# A minibinder against the flagellar rod protein FlgB

The starting design is an 83-residue helical minibinder that lies across a largely helical surface of FlgB, a flagellar basal body rod protein from the Bacteroidota/Chlorobiota group. Nothing here is measured experimentally: both the structures and the effects on binding are computed.

Target sequence: MKLIDSDHSLLLGKAMDAMSLRQRITAANVANADTPGYRRHQVDFEEELRRVQESGNTRALRDVNASITETNEEVVLENELMEMADTQIRVHLLTRSLRHHFDMLRIGITGNNR

Starting binder: MVESFFEFLDFLIDLGGIDVETLKSMFIDVHSELISLVKSILSKKGGNDPKIKKMFENLLKPYKALGSPVFKFLKKREKDDDD

Predicted structure:
């Protein structure tokens, strides 16, 4: 089943929210890297998105949301810093992707620009 | 980290509705901006804590190398779409 343009923007927005949350959670992990007994937190979004996508139910994609999980893992600072950089790249790509879609919608609504 | 990044690119194409040529352009800009930002931080503020400076330098190496694998991945996706 093929997605329509509004579903693309919805899913990109959900991914943006998930990445924003991941930025905050990763920063919290980094701040607690030396705290005894602290267990790292993670944001789960991509696994849930994949599960719903593999089910073939594209309407369920609209309900996928990020969640926070406290893991049993200790903070490994180098991994958290790599996670922060990776998240920043994804945020920038999502921002540009959303702008791209808004530009295409604006052109289609006005009709005058082509 | 690199494996899941390719899955994110697939998400942008398959679910995000971004064509491969547009995504290539976006990645070039974002990747260059991030590498420049990290270098700028290390040059201007990197002397405050040698351990932190070393960690960012070690992170920078794989991100500098990420560009070539990502372009190869996107080129493969472009050919598959054409075929």
């Amino acid at each position: 089943m093929k997605l329509i343009d509004s579903d693309h923007s919805l899913l990109l927005g959900k991914a943006m929210d998930a990445m924003s949350l991941r930025q905050r959670i990763t920063a919290a992990n980094v701040a607690n890297a030396d705290t005894p007994g602290y267990r790292r937190h993670q944001v789960d979004f991509e696994e849930e998105l994949r599960r719903v996508q593999e089910s073939g139910n594209t309407r369920a994609l609209r309900d996928v949301n990020a969640s926070i999980t406290e893991t049993n893992e200790e903070v490994v600072l180098e991994n958290e810093l790599m996670e922060m950089a990776d998240t920043q790249i994804r945020v920038h790509l999502l921002t540009r992707s959303l702008r791209h879609h808004f530009d295409m919608l604006r052109i289609g609504i006005t009709g005058n620009n082509r | 980290m690199v494996e899941s990044f390719f899955e994110f690119l697939d998400f942008l194409i398959d679910l995000g509705g971004i064509d491969v040529e547009t995504l290539k352009s976006m990645f070039i800009d974002v990747h260059s901006e991030l590498i420049s930002l990290v270098k700028s931080i290390l040059s201007k503020k990197g002397g405050n804590d040698p351990k932190i400076k070393k960690m960012f330098e070690n992170l920078l190496k794989p991100y500098k190398a990420l560009g070539s694998p990502v372009f190869k991945f996107l080129k493969k996706r472009e050919k598959d779409d054409d075929d």

Binder helix 1 sets Phe5, Phe8 and Leu12 against the target stretch containing Ile89, Arg90, Leu93 and Leu94, while its Phe11 and Leu15 reach target Leu11 and Leu49. Helix 2 follows the target from Ile89 to His100, with binder Asp29 and Glu33 forming salt bridges to target Arg96. Helix 3 brings Met55, Leu59 and Tyr63 to the target between Glu78 and Ile89. Each mutant is made from the best design so far, the parent, and compared with it.

1. F8Y and L59F: predicted binding deteriorates sharply versus the parent. Binder Phe8 lies against target Arg90, Leu93 and Leu94, and binder Leu59 against target Met82. The mutant cannot be placed reliably. A hydroxyl among leucines or a bulkier helix 3 could each be responsible.

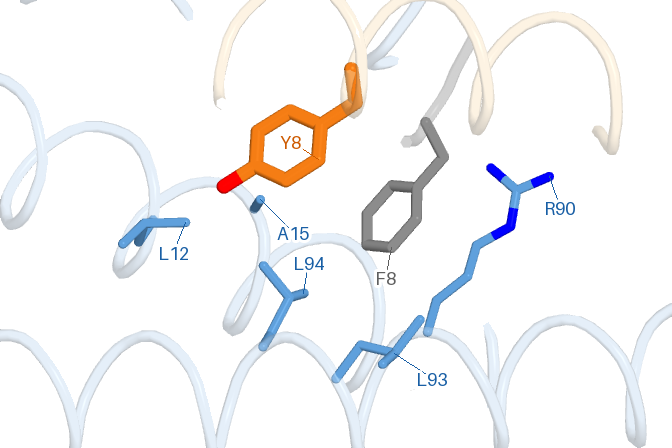
F8Y, laid onto the parent's pose, near target Arg90, Leu93 and Leu94, with the old side chain gray, the new one orange and target residues blue. In every panel, a dashed line is a polar contact in that particular model; only those that persist from model to model count as bonds in the text.

2. What the M1K, F8Q, G16Q, M26W mutant does to predicted binding is reduce it greatly. No dependable pose emerges. Polar glutamine seems a poor substitute for the Phe8 ring, but the binder also changes at Met1, beside target Asp86, at Gly16, whose backbone hydrogen-bonds to target His101, and at Met26, against target Arg96, Ser97 and His100.

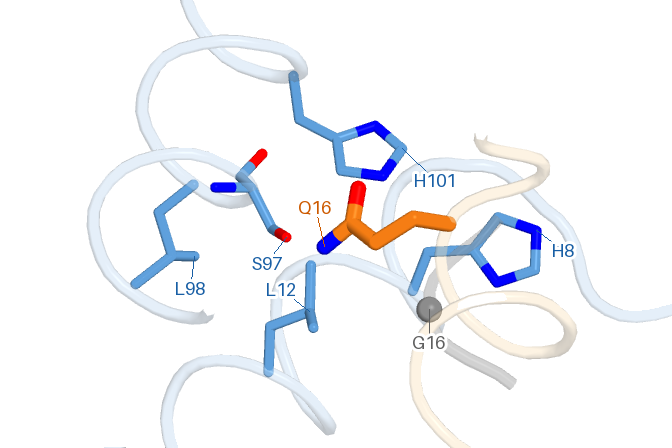
G16Q, laid onto the parent's pose, near target His8, Ser97 and His101.

3. Incorporating M1L, D14R, G16S and D29S is expected to reduce affinity. The pose is again uncertain. Serine cannot replace the salt bridge from binder Asp29 to target Arg96, and it adds a side chain at the end of helix 1. Binder Asp14, whose charge is reversed, only grazes target Leu3 and His8 in the parent.

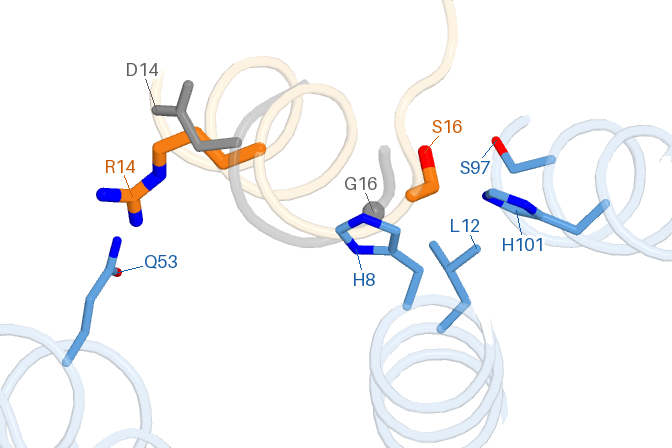
G16S and D14R, laid onto the parent's pose, near target His8, Gln53 and His101.

4. S4D, E7D, F8L and L59H: computed binding falls far below the parent's. In the parent, binder Ser4 hydrogen-bonds to target Arg90 and binder Glu7 pairs with target Arg50. Both change, while position 8 loses its ring and position 59 turns polar. Without a trustworthy pose, the effects cannot be separated.

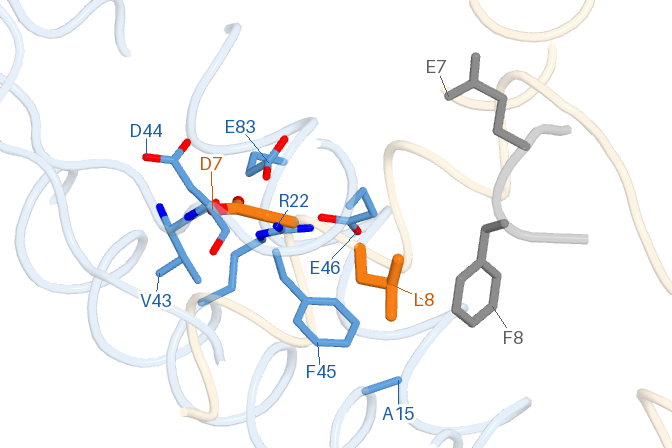
F8L and E7D, laid onto the parent's pose, near target Ala15, Phe45 and Glu46.

5. The effect of L12S with P62F is a large drop in predicted binding. Binder Leu12 touches target Leu93, whereas binder Pro62 has no consistent partner. The mutant finds no convincing placement. Serine may remove useful hydrophobic surface, although replacing a proline could also reshape helix 3.

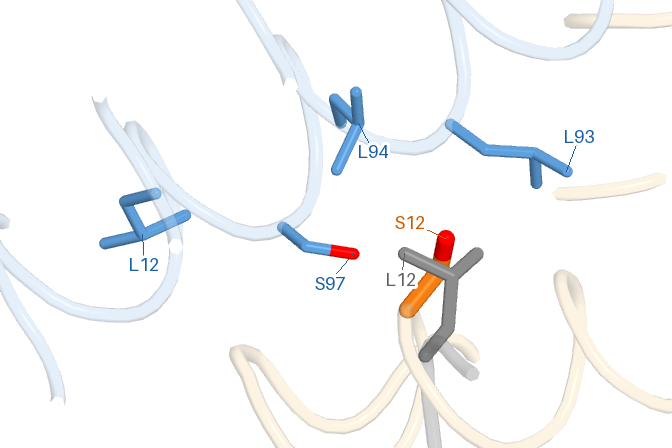
L12S near target Leu93, Leu94 and Ser97.

6. Incorporating M1S and D10S is expected to boost affinity. Binder Met1 gives up its contact with target Asp86, and neither serine finds a lasting partner, so the contacts do not explain the gain. Both replacements are carried forward.

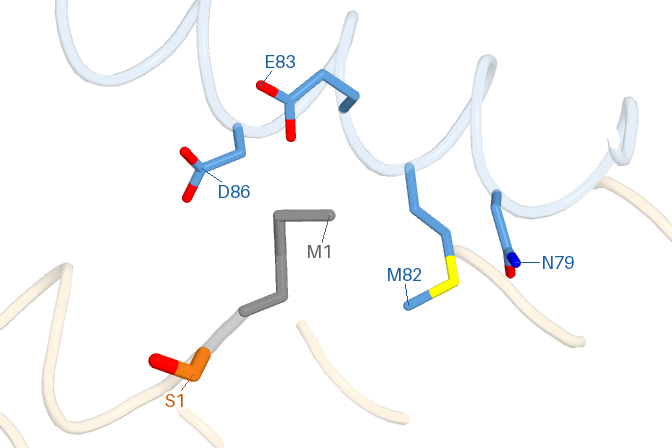
M1S near target Met82, Glu83 and Asp86.

7. D14N, L15H, M26E and P62A: modelled binding deteriorates. Binder His15 touches target Leu11 and Leu61 but lacks the leucine's contacts with Leu49 and Gln53 and its backbone bond to His8. Binder Glu26 pairs with target Arg96 while leaving Ser97 and His100, and the binder's Asp29 bridge and Gly16 hydrogen bond disappear. The new acid seems merely to displace an existing one. Positions 14 and 62 remain peripheral.

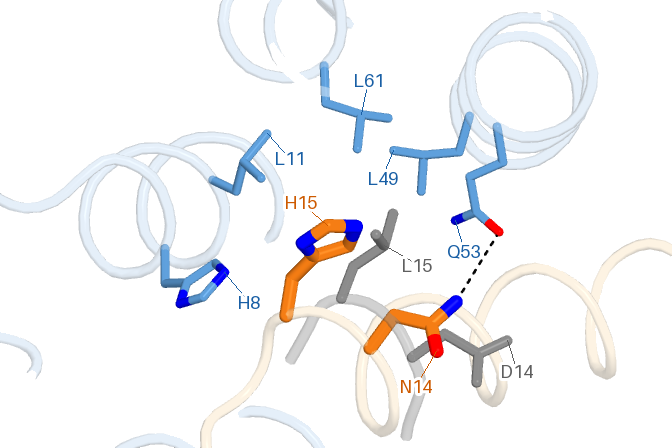
L15H and D14N near target His8, Leu11, Leu49 and Gln53.

8. What Y63L does to predicted binding is improve it greatly. Binder Tyr63 rests against target Ala85 and Ile89, whereas leucine only brushes Ile89. Binder Leu34 now reaches target Ala85, and binder Asn58 hydrogen-bonds to target Glu78. Removing the ring probably lets helices 2 and 3 settle more comfortably. This mutant becomes the parent.

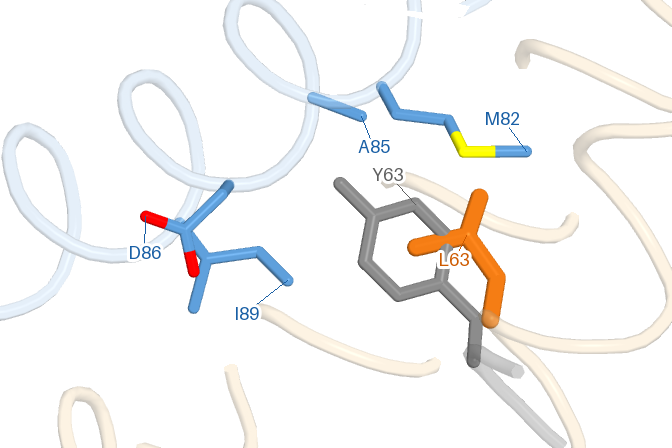
Y63L near target Met82, Ala85 and Ile89.

9. Incorporating L12T and L15Q is predicted to reduce affinity severely. Binder Leu12 meets target Leu93, and binder Leu15 meets target Leu11, Leu49, Gln53 and Leu61. With both made polar, the pose is unresolved, which suggests that this leucine-rich surface needs nonpolar cover from at least one of them.

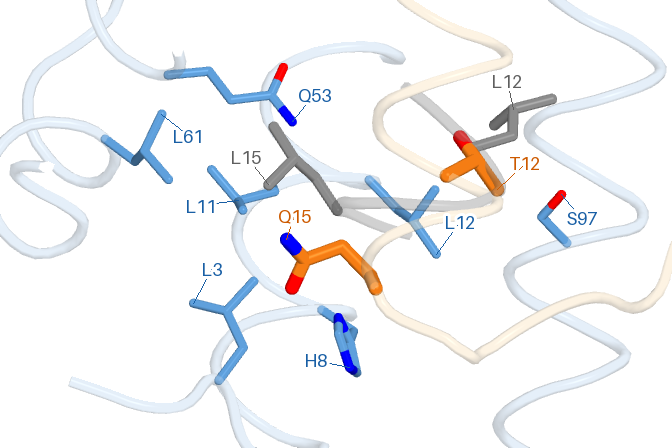
L15Q and L12T, laid onto the parent's pose, near target His8, Leu11, Leu12 and Leu61.

10. F27I and M55R: predicted binding falls steeply. Binder Met55 leans on target Leu77 and Leu81. Arginine instead forms a salt bridge with target Glu78, hydrogen-bonds to Asn79 and touches Met82, while the binder's Asn58 bond and Leu34 contact with target Ala85 are lost. That exchange may be unfavorable, but binder position 27, which skims target Leu93 before and after, could also matter.

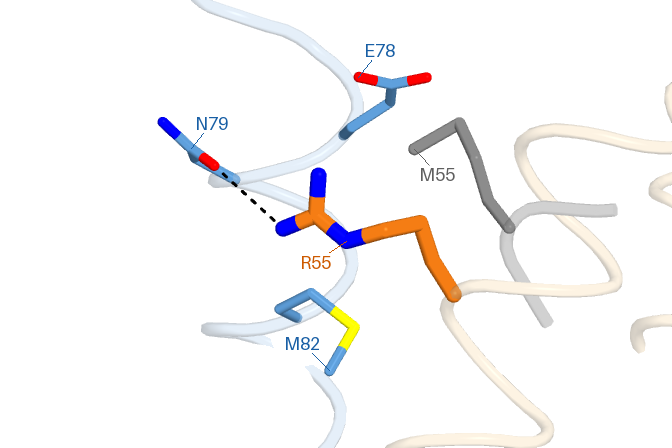
M55R, with the parent laid onto the new pose, near target Glu78, Asn79 and Met82.

11. The F27V, E33V mutant's effect on computed binding is to reduce it heavily. Binder Val27 makes firmer contact with target Leu93, but Val33 abandons the salt bridge to target Arg96. Binder Leu34 and Leu59 both leave target Ala85, and binder Phe56 leaves target Leu81. Since Phe27 hardly reaches the target, its ring may serve to brace the binder's own helices.

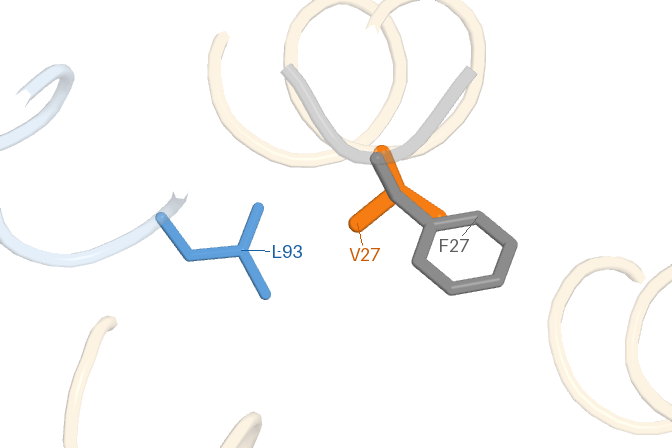
F27V near target Leu93.

12. Incorporating F27L and L59Y is expected to lower affinity substantially. Binder Leu59 spans target Leu81, Met82 and Ala85, of which tyrosine keeps only Met82. Binder Leu27 engages target Leu93, but binder Met26 and Val30 lose target His100 and Ile89, respectively. A ring may fit position 59 poorly, though the loss of Phe27 again clouds the reading.

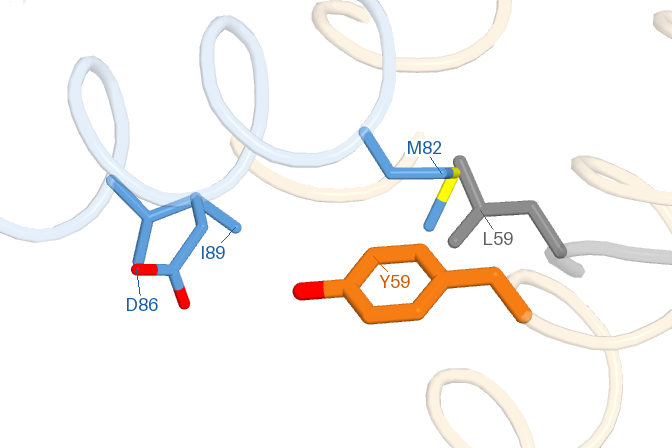
L59Y, with the parent laid onto the new pose, near target Met82, Asp86 and Ile89.

13. F8Y, L9I, L15F and F27M: modelled binding is far weaker than the parent's. Binder Leu9 and Phe27 sit at the fringe of target Leu93, while positions 8 and 15 are well engaged. All the replacements are conservative, yet no reliable pose survives. Shape may matter here as much as hydrophobicity.

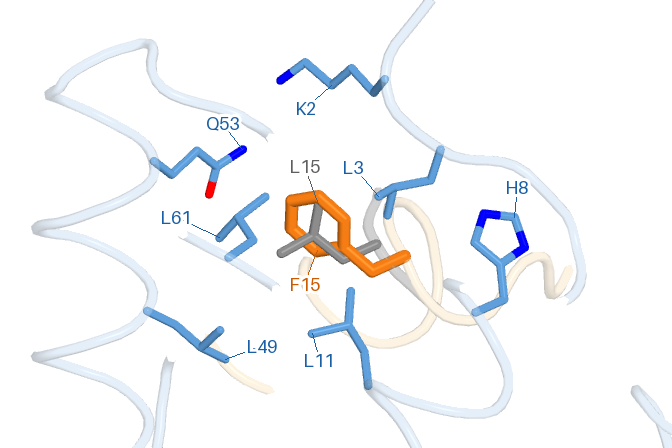
L15F near target His8, Leu11, Leu49 and Gln53.

14. What F8D does to predicted binding is reduce it drastically. This replacement alone leaves the binder without a credible pose. Although target Arg90 is nearby, aspartate removes the ring and brings a charge toward target Leu93 and Leu94. The earlier mutants with tyrosine, glutamine or leucine here are consistent with a need for phenylalanine's broad, nonpolar face.

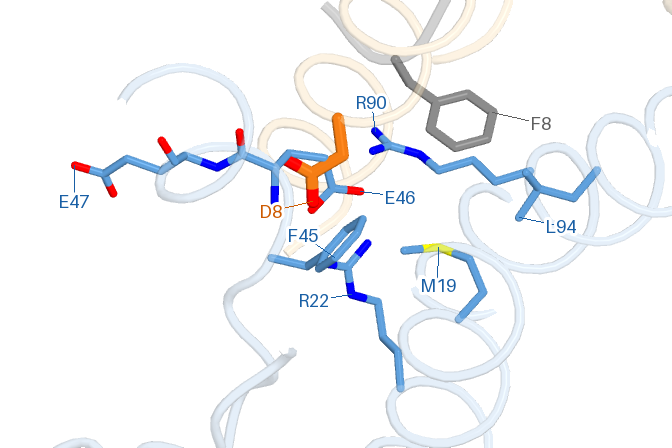
F8D, laid onto the parent's pose, near target Glu46, Arg90 and Leu94.

15. Incorporating E7Y, L12W, L23E and L34I is predicted to cut affinity sharply. The binder gives up the Glu7 bridge to target Arg50, gains bulk at position 12 and charge at position 23, both near target Leu93, and changes shape beside target Ala85 and Ile89. The pose is too uncertain to single out a cause.

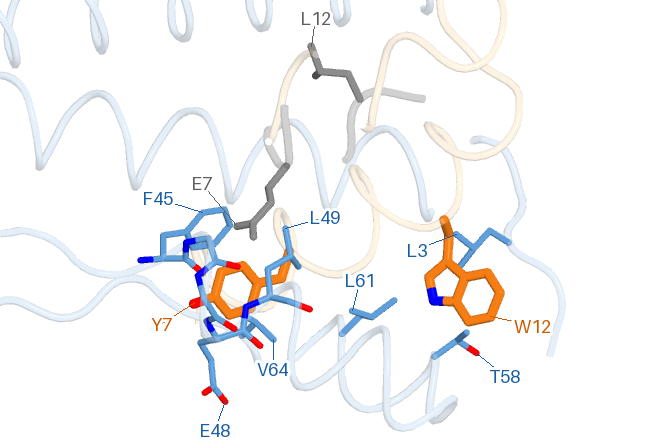
L12W and E7Y, laid onto the parent's pose, near target Glu46, Leu49 and Leu61.

16. E7I and L37K: predicted binding holds about steady. Binder Ile7 trades the salt bridge for nonpolar contact with target Glu46 and Arg50, and position 37 stays clear of the target. Binder Phe27 gains target Ile89, while other contacts lapse, including the Gly16 bond to target His101. The Arg50 bridge appears replaceable, but the parent is retained.

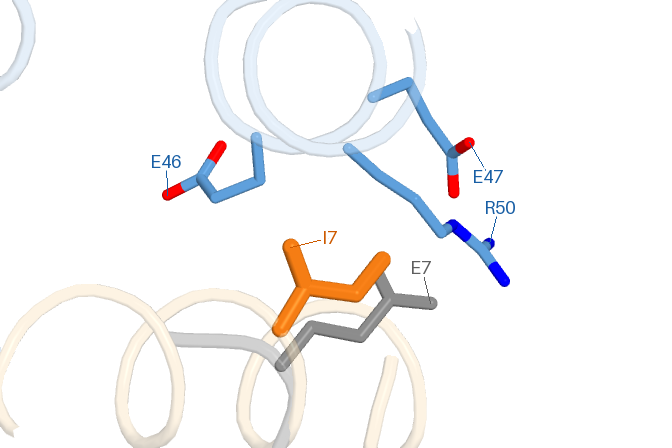
E7I near target Glu46, Glu47 and Arg50.

17. The effect of G17A is a large loss of modelled binding. Binder Gly17, in the loop after helix 1, makes only glancing contact with target His8 and His101, yet an added methyl leaves the pose undetermined. The turn probably needs a backbone conformation that glycine adopts most easily.

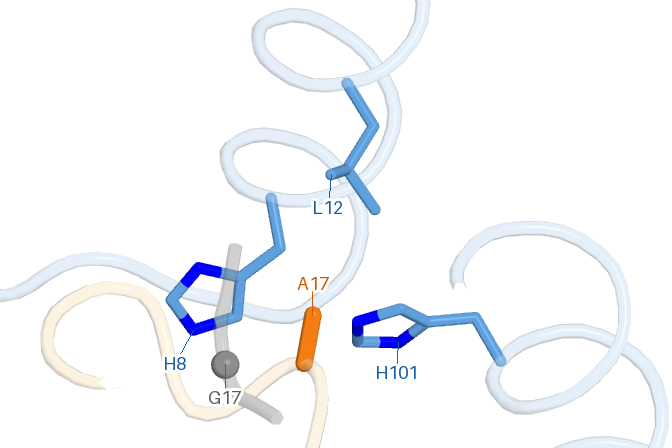
G17A, laid onto the parent's pose, near target His8, Leu12 and His101.

18. Incorporating G16Y is expected to reduce affinity. The binder's backbone hydrogen bond moves from target His101 to His8, and the ring touches target His8 and Ser97. Although binder Phe5 and Glu7 gain contacts, binder Leu12 and Val30 both lose target Leu93, and binder Phe11 loses target Leu12. The side chain may wedge the central surfaces apart.

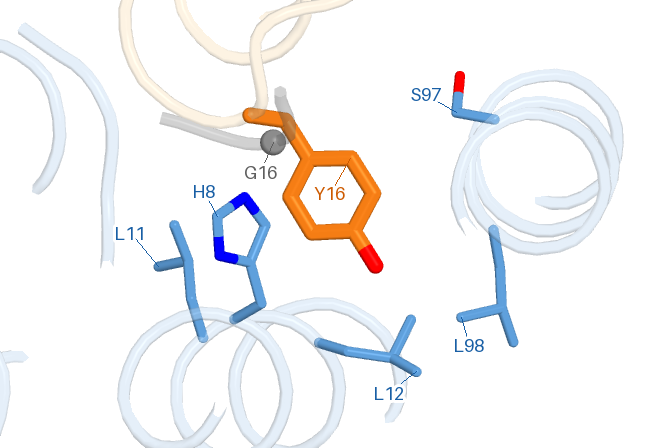
G16Y near target His8, Leu12 and Ser97.

19. F11A, L34K, M55Q and G67K: predicted binding improves over the parent. Binder Ala11 keeps target Leu49 but relinquishes Leu11, Leu12 and Ala15, and binder Ser10 gains a backbone hydrogen bond to target Gln53. Binder Lys34 preserves the contacts with target Ala85 and Ile89 and adds a hydrogen bond to Gln88. Binder Gln55 stays against target Leu77 and Leu81, while Lys67 has no regular partner. The new bonds may offset lost hydrophobic contact, but no replacement can be credited alone. All are kept.

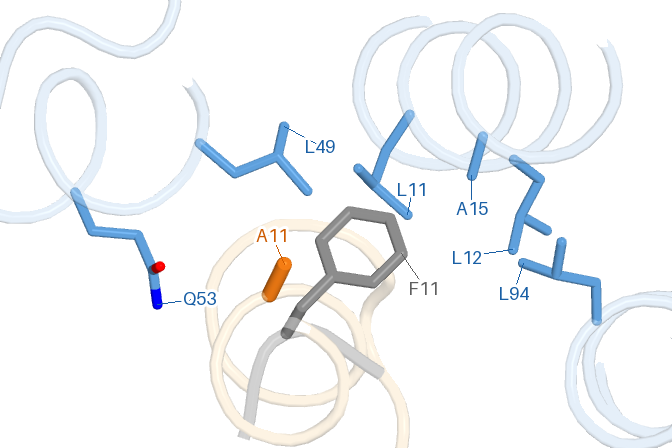
F11A near target Leu11, Leu12, Ala15 and Leu49.

Mutant 19 is the best design, carrying M1S, D10S, F11A, L34K, M55Q, Y63L and G67K. Its modelled interface is well defined, and it is predicted to bind far better than the start.

Final binder: SVESFFEFLSALIDLGGIDVETLKSMFIDVHSEKISLVKSILSKKGGNDPKIKKQFENLLKPLKALKSPVFKFLKKREKDDDD

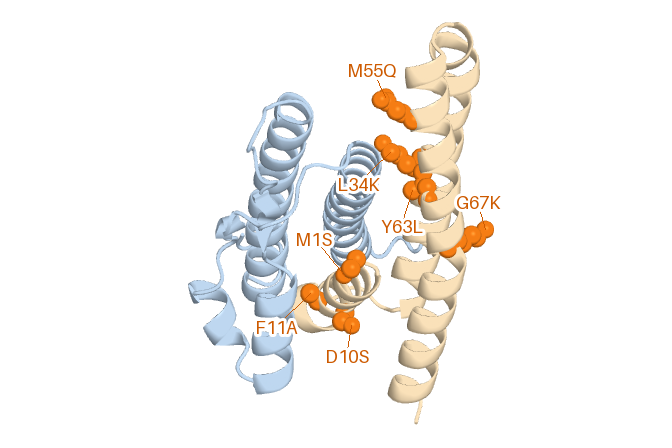
The final complex, with the target pale blue, the binder pale orange and side chains that differ from the start as orange spheres.

The predictions favor a binder that covers the target's Ile89, Leu93 and Leu94 with well-fitted nonpolar side chains. Phe8 has the most direct support, with binder Phe5 and Val30 also contacting this patch. Binder Leu15 faces target Leu11, and binder Leu59 faces target Met82 and Ala85. These leucines, along with Leu12 and Phe27, seem worth keeping, although they are only ever replaced in combination.

Around that center, the favored design offers binder Asp29 and Glu33 to target Arg96, Ser4 to Arg90, Asn58 to Glu78 and Lys34 to Gln88, with binder Ile18 and Met26 against target His100. The predictions prefer leucine to tyrosine at binder position 63 and glycine at 16 and 17, and they tolerate alanine at 11 and glutamine at 55 in the final combination. They argue against charge at position 8, added bulk at the turn after helix 1, and new polar or aromatic contacts that come at the expense of the existing fit.